# A nanobody against a GreA/GreB C-terminal domain protein

The target is a transcription elongation factor GreA/GreB C-terminal domain-containing protein from Bacteroidota.

Target sequence: MENKFILLHEDKELLTKALETDRQFTLLSDAEKTGIKNRLANAELVTTADFPNNVSRLYDVITLRNVHLRQNIQYKIVPPDERDDWKGKISAISPFGILLMGVTKGQAIVLQTSKKKKHYVVMEVRNAMYI

Starting nanobody, numbered sequentially along the chain: DVQLVESGGGLVQPGGSLRLSCAASGFTVSELIMGWFRQAPGKEREFIGAISAGGGSTYYAISERGRFTISRDNSKNTLYLQMNSLRPEDTAVYYCAADLIFSRGQNRGDFEDYWGQGTLVTVSS

Modelled complex:
């Protein structure tokens, strides 16, 4: 899977700025930081008018199927200062959160940890506009 | 590369207290969500609680009911579980675990990434 994805102009600006100040981001490994920075830098920028309704963006709620655990879980993608682990609000500039940006139903998501790959399938993308 | 090693288990009388430690290596304890689990003989693994990556908040399973406290000491790269008012039904192998994300689904606090080997706690007169 390529590192390219689509992103709203304003979301890229907001998240790029957050990279400079977010404390949780600064504590990530160099490899993780570089991966997130590169993914944001290589994003294909799309205007609001052209952004597909079925593609995830900031503030969307994503339902994932954890393939190994065979359970569905939901996350809301948020800016880092709105993170709340217990309520499923995941930072868009975290190692997992960045993978949930720009995805569609049916897409496979692989999160690589030092021990294993975690496999998910996107079951639903719910646009924040309808919340 | 990443290791979690529990210690502090042992035999304790009912009503007693015990403090478990989980020494981490290969990462700092503030980088991941960390949690405690236990598994009694013949039973399913049970989530006790977790502490956020930044250490700013904790989350406990409802059944825990306030007898256990999770904390961390960043200077020692160690997670703790303080257990008070112990009962025979607390007898179990206790596991430390860490994960990049917290699973909110049907199995709250289910961790996949890193697990310790466990430390046995026996509560018996």
């Amino acid at each position: 899977m390529e590192n390219k994805f689509i992103l709203l102009h304003e979301d890229k600006e907001l998240l790029t700025k957050a990279l400079e100040t977010d404390r949780q981001f600064t504590l990530l490994s160099d490899a993780e930081k570089t991966g997130i920075k590169n993914r944001l830098a290589n994003a294909e920028l799309v205007t609001t008018a052209d952004f597909p309704n079925n593609v995830s963006r900031l503030y969307d709620v994503i339902t994932l199927r954890n393939v190994h655990l065979r359970q569905n879980i939901q996350y809301k993608i948020v800016p880092p200062d709105e993170r709340d682990d217990w309520k499923g609000k995941i930072s868009a500039i975290s190692p997992f959160g960045i993978l949930l940006m720009g995805v569609t139903k049916g897409q496979a998501i692989v999160l690589q940890t030092s021990k294993k790959k975690k496999h998910y399938v996107v079951m639903e993308v719910r646009n924040a506009m309808y919340i | 590369d990443v290791q979690l090693v529990e210690s502090g288990g042992g035999l304790v009388q009912p009503g007693g207290s015990l403090r478990l430690s989980c020494a981490a290596s290969g990462f700092t304890v503030s980088e991941l969500i960390m949690g405690w689990f236990r598994q009694a003989p013949g039973k399913e693994r049970e989530f006790i609680g977790a502490i956020s990556a930044g250490g700013g908040s904790t989350y406990y399973a409802i059944s825990e009911r306030g007898r256990f406290t999770i904390s961390r000491d960043n200077s020692k790269n160690t997670l703790y579980l303080q257990m008070n008012s112990l009962r025979p039904e607390d007898t179990a192998v206790y596991y430390c675990a860490a994960d990049l994300i917290f699973s909110r689904g049907q199995n709250r606090g289910d961790f996949e990434d890193y697990w310790g080997q466990g430390t046995l706690v026996t509560v018996s007169s």

All structures and binding effects described here are computed, and none is measured.

## CDR1, CDR2 and the surface around target Q24 and W86

The first step replaces G with M at position 54 of the binder, and neither the variant nor the starting design is predicted to be the better binder. In CDR2, glycine only grazes target Q24, while methionine lies against both Q24 and L27 on a target helix. Reaching that helix is evidently not enough, and the starting design remains the running best.

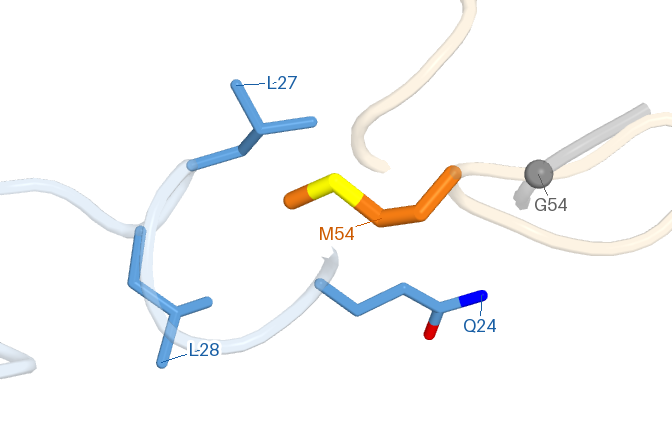
G to M at position 54, with the old residue in gray, the new one in orange and target Q24, L27 and L28 in blue. These views use one predicted model apiece and draw its polar contacts as dashes; only those that persist from model to model count as bonds in the text.

With I to A at position 33 and N to G at position 107, predicted affinity drops sharply. Binder I33 in CDR1 rests against target D85 and W86, whereas N107 in CDR3 merely brushes target Q71. The variant cannot be placed reliably, so its contacts are unknown. Lost hydrophobic cover for W86 is a plausible cause, though this step cannot separate the replacements.

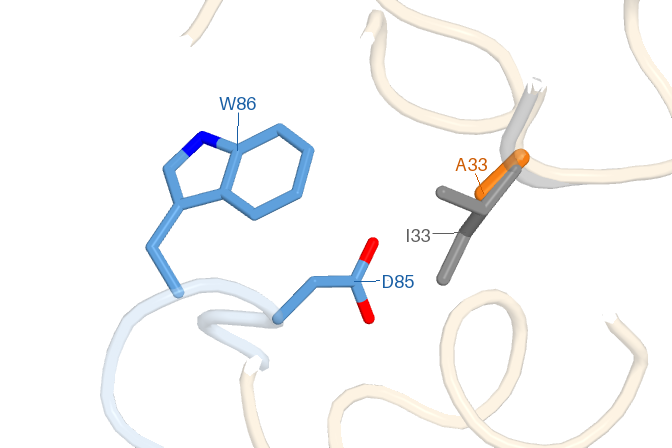
I to A at position 33, overlaid on the earlier pose beside target D85 and W86.

The complex with G to Y at position 54 is predicted to be tighter than that of the running best. Tyrosine meets target Q24 and L27, just as methionine does, so the contact partners alone do not explain the gain. Perhaps a rigid ring suits the helix surface better than a flexible chain. Y54 is carried forward.

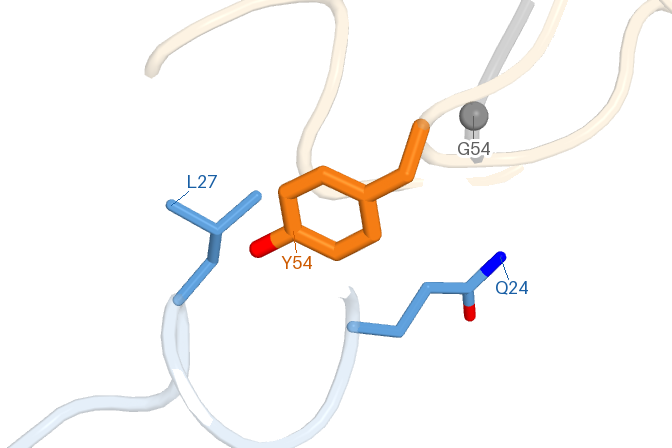
G to Y at position 54, with target Q24 and L27.

The variant with S to E at position 57 is predicted to bind far worse. This CDR2 serine hydrogen-bonds to target W86, and glutamate finds no lasting partner. A longer, charged side chain probably cannot reproduce that close polar contact, so S57 stays.

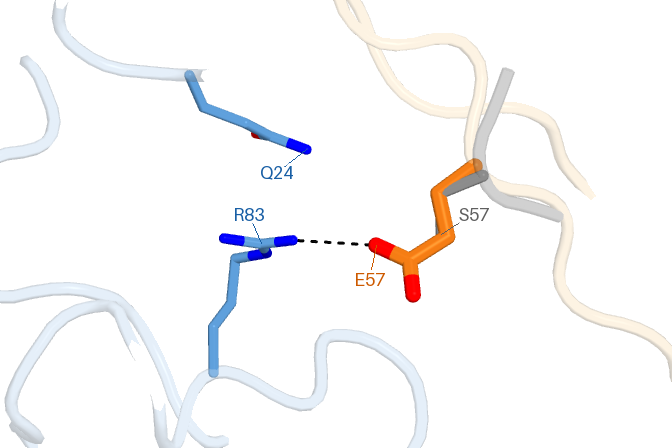
S to E at position 57, with the old binder overlaid on the new pose and target Q24 and R83 drawn.

Should the binder carry I to V at positions 33 and 101 and R to G at position 104, its affinity is expected to fall steeply. V33 loses isoleucine's hold on target D85 and W86, G104 gives up arginine's hydrogen bond to the W86 backbone, and binder Y54 leaves target Q24. V101 keeps target F96 and adds L111, so I suspect the losses around W86. None of these replacements is kept.

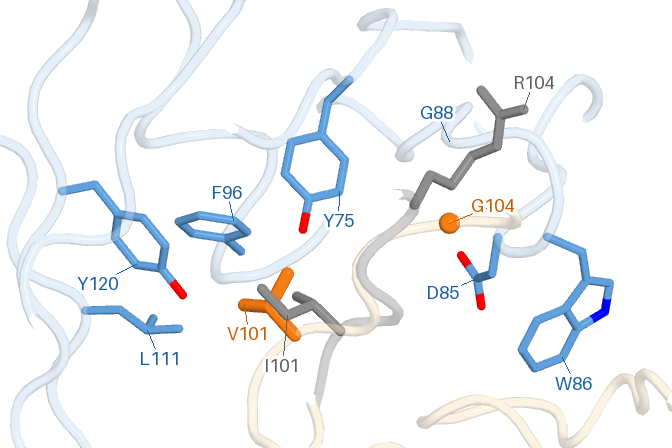
I to V at position 101 and R to G at position 104, with target D85, W86, F96 and L111.

## CDR3 and the target's strands

The next step makes G to I at position 105 and D to V at position 110, and the predicted outcome is an improvement. I105 reaches target Q71, where glycine has no stable contact. V110 meets target L69 as aspartate does, but offers the leucine a nonpolar neighbour. Binder I101 also takes over from E112 in lying against target K118, and binder Y114 gains a hydrogen bond to the target K115 backbone. Either replacement could be responsible, and both join the running best.

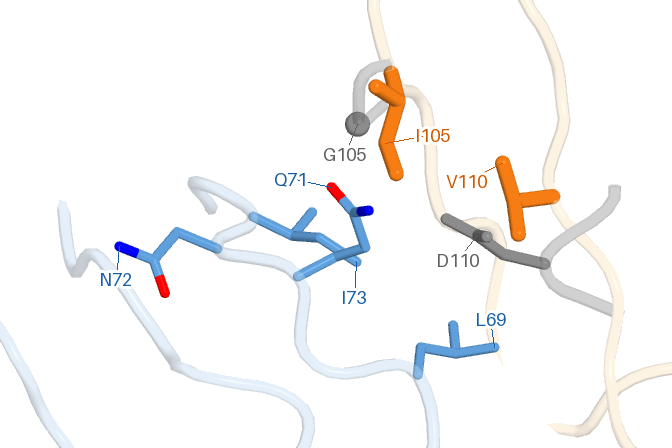
G to I at position 105 and D to V at position 110, with target L69, Q71 and I73.

Between the running best and a variant with I to V at position 101, the prediction favors neither. Isoleucine contacts target F96, K118 and Y120, while valine sits against Y75 and F96, and the bond from binder Y114 to the target K115 backbone goes. The exchange appears roughly even, and I101 stays.

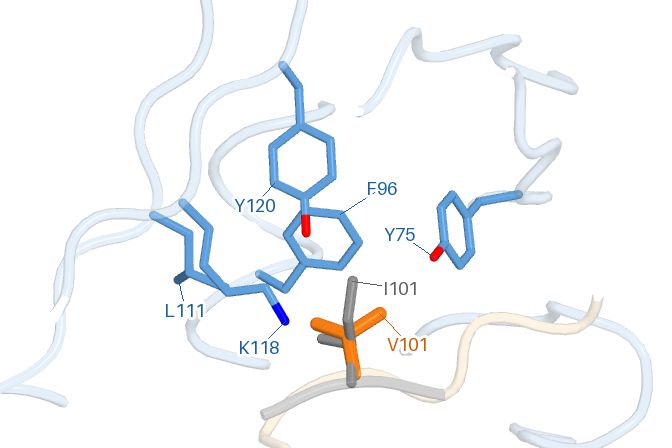
I to V at position 101, among target Y75, F96, K118 and Y120.

Combining S to G at position 57, I to L at position 101 and S to A at position 103 leaves computed affinity greatly diminished. G57 loses the hydrogen bond to target W86, and A103 trades one to target Y75 for contact with I73. L101 keeps target F96 but swaps K118 and Y120 for L111. The missing hydroxyls are my main suspects, despite a new bond from binder S52 to target D85. The variant is dropped.

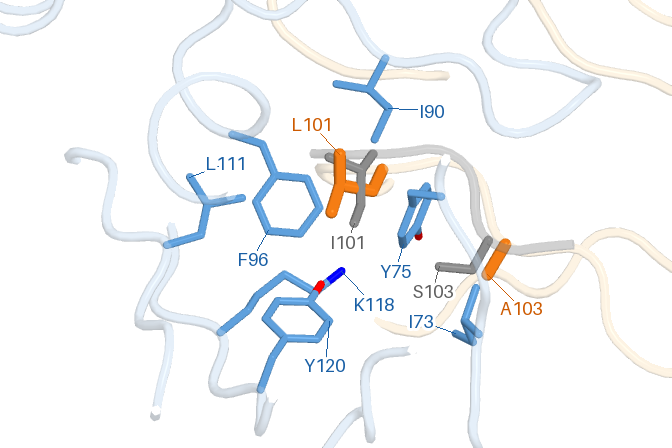
I to L at position 101 and S to A at position 103, with target I73, Y75, F96 and L111.

With Y to T at position 54 and I to M at position 105, the complex is expected to be about as tight as before. T54 keeps target Q24 but not L27, and M105 still meets target Q71. Among other shifts, binder F102 loses its backbone hydrogen bond to target Y75, and binder E31 nears the like-charged target E32. The contacts do not explain why this costs so little, but a ring at 54 seems dispensable here. The running best is unchanged.

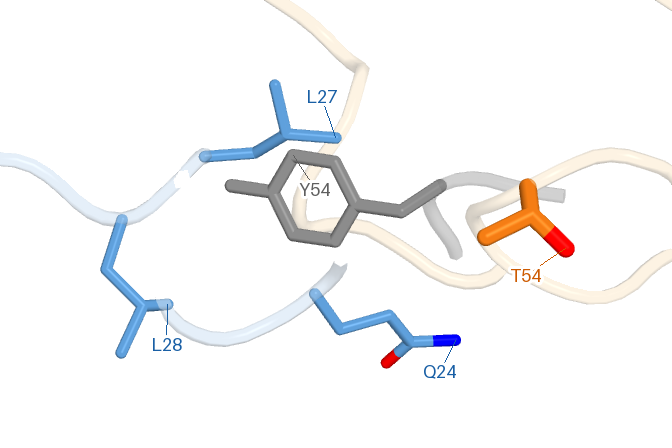
Y to T at position 54, with target Q24, L27 and L28.

The variant with I to M at position 101 and I to L at position 105 is modelled as binding worse. M101 retains target F96 but moves from K118 and Y120 to I90, while L105 stays on target Q71. Both replacements remove a beta-branched side chain, which may loosen the loop, and neither is kept.

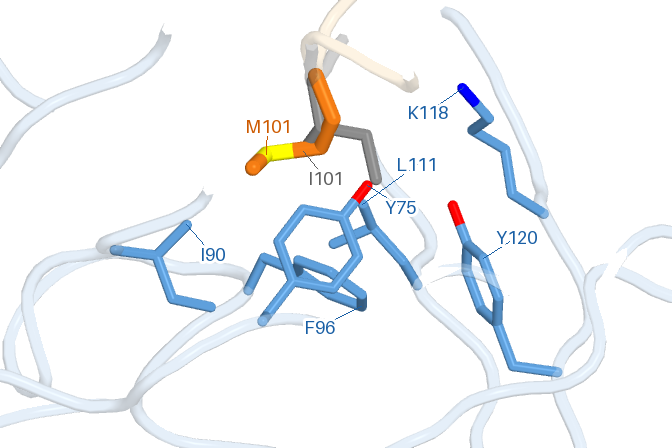
I to M at position 101, with target I90, F96, K118 and Y120.

Give the binder D to W at position 99, I to L at position 105 and D to Y at position 113, and its expected affinity falls a long way. In the running best, D99 and D113 both form salt bridges with target K118, and I105 touches target Q71. No dependable bound arrangement emerges for the variant, which is set aside. Replacing the lysine's acidic partners with bulky aromatics is the likeliest cause.

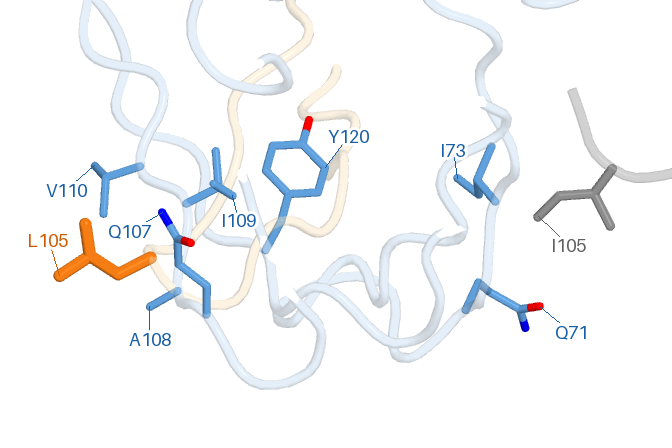
I to L at position 105, overlaid on the earlier pose with target Q71 and I73.

Next come I to V at position 101, I to R at position 105 and Q to G at position 106, with essentially no change in predicted binding. V101 again settles against target Y75 and F96. R105 preserves the contact with target Q71, perhaps through its aliphatic stem, and neither residue at 106 engages the target. The running best stands.

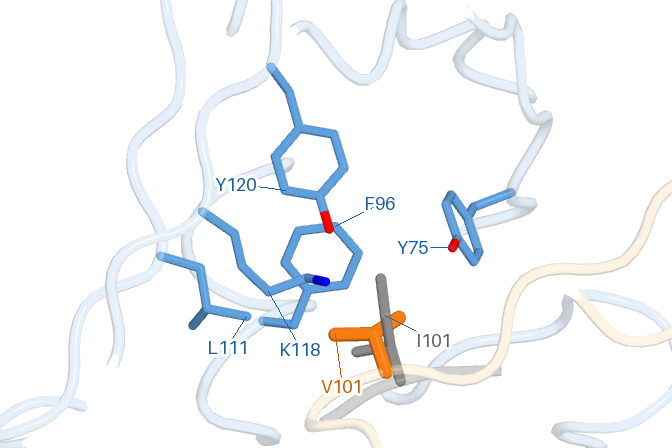
I to V at position 101, with target Y75, F96 and L111.

Set against the running best, a variant with I to V at position 101, Q to R at position 106 and G to P at position 109 is the better predicted binder. V101 makes its familiar shift to target Y75 and F96, R106 just reaches target Q71, and position 109 still has no lasting contact. Binder S103 gains target I73 and binder D113 gains a salt bridge to target K116, while binder V110 leaves target L69. Since valine alone is neutral, the gain probably involves the other replacements, possibly through proline stiffening CDR3. All three are carried forward.

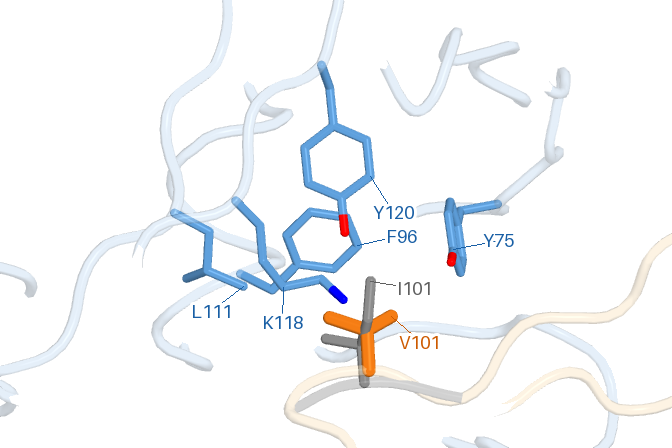
I to V at position 101, beside target Y75, F96, K118 and Y120.

## Across the CDRs and out to the rim

After I to A at position 33, Y to G at position 54 and I to G at position 105, predicted affinity is much reduced. A33 lets go of target D85 and W86, G54 loses target Q24, L27 and L28, and G105 only skims target Q71, where isoleucine covers Q71 and I73. Every CDR loses packing at once, so the blame cannot be assigned, and the variant is discarded.

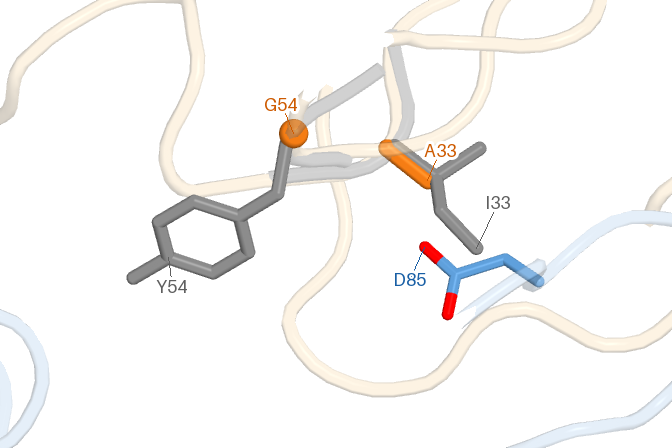
Y to G at position 54 and I to A at position 33, with the old binder overlaid on the new pose and target D85 drawn.

The complex with V to I at position 101 and S to H at position 103 is predicted to be looser. I101 adds target L111 to Y75 and F96. H103 touches target L69 and I73 but lacks serine's hydrogen bond to Y75, and the salt bridge from binder D113 to target K116 disappears. Isoleucine and valine fare alike when compared alone, which points toward histidine as the cause. V101 and S103 stay.

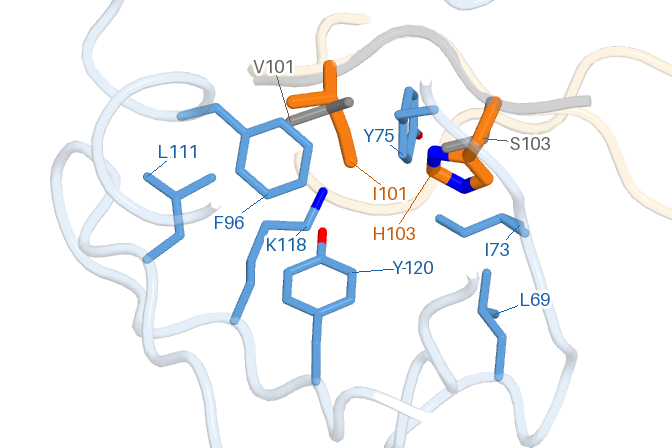
V to I at position 101 and S to H at position 103, with target L69, I73, Y75 and F96.

The variant with only N to G at position 107 is predicted to bind about as well, and is not adopted. Neither residue holds on to the target, though binder V2 slips off target K115. The background has changed since the second step, but this tolerance suggests that the large loss there comes from alanine at 33.

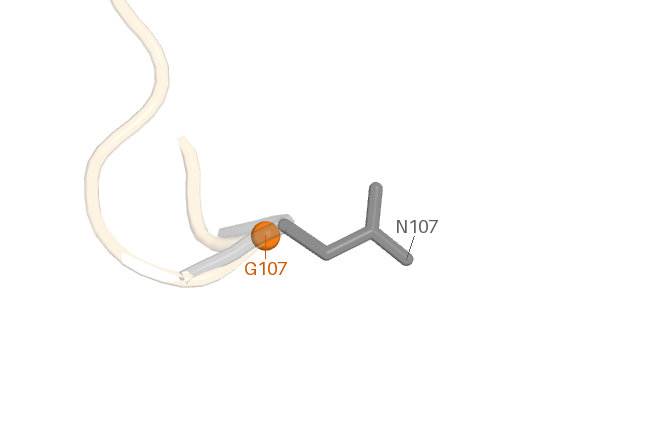
N to G at position 107, with no target residue near enough to draw.

If the binder takes T to A at position 28 and L to Y at position 32, its affinity is expected to hold steady. Neither original CDR1 residue has a persistent contact, nor does A28. Y32 brushes target T113 and K116, while binder V2 and Y114 lose contact with target K115 and K116 respectively. These replacements are not kept.

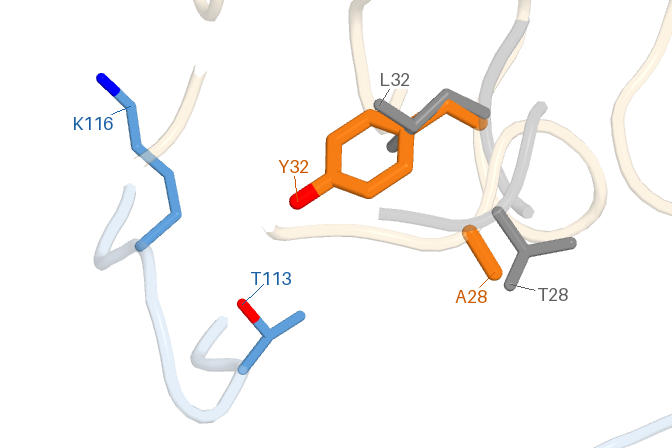
L to Y at position 32 and T to A at position 28, with target T113 and K116.

## What the target wants

The best design overall carries G to Y at position 54, I to V at 101, G to I at 105, Q to R at 106, G to P at 109 and D to V at 110. It is predicted to bind far better than the start, with a confidently modelled interface.

Final sequence: DVQLVESGGGLVQPGGSLRLSCAASGFTVSELIMGWFRQAPGKEREFIGAISAYGGSTYYAISERGRFTISRDNSKNTLYLQMNSLRPEDTAVYYCAADLVFSRIRNRPVFEDYWGQGTLVTVSS

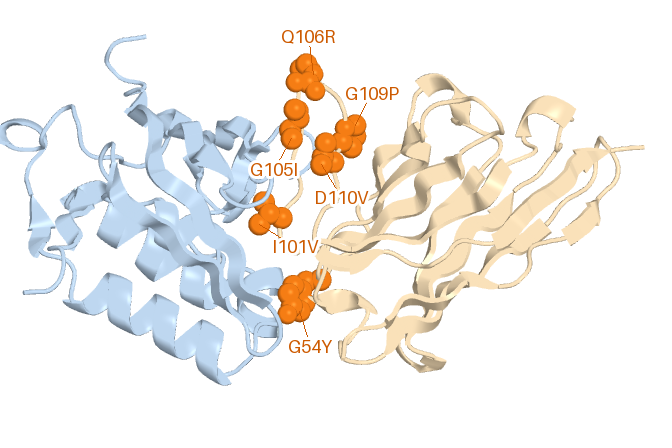
The whole final complex, with the target in pale blue, the binder in pale orange and side chains that differ from the start as orange spheres.

The predictions favor a binder that surrounds target W86 with I33, A50, S52, Y59 and F102, and hydrogen-bonds to it through S57 and R104. Along the target's strands, they favor valine or isoleucine at binder position 101 against F96, a small hydroxyl at 103 for Y75, and enough side chain at 105 to reach Q71. Acidic binder residues at 99, 112 and 113 complement target K118 and K116. Tyrosine at 54 suits the target helix at Q24 and L27, although threonine may also serve, and proline at 109 may help without touching the target.

The predictions argue against shrinking binder I33, replacing the serines at 57 and 103, or exchanging the acids at 99 and 113 for aromatics. Of these warnings, only glutamate at 57 is tested alone, and the rest are inferred from combined replacements.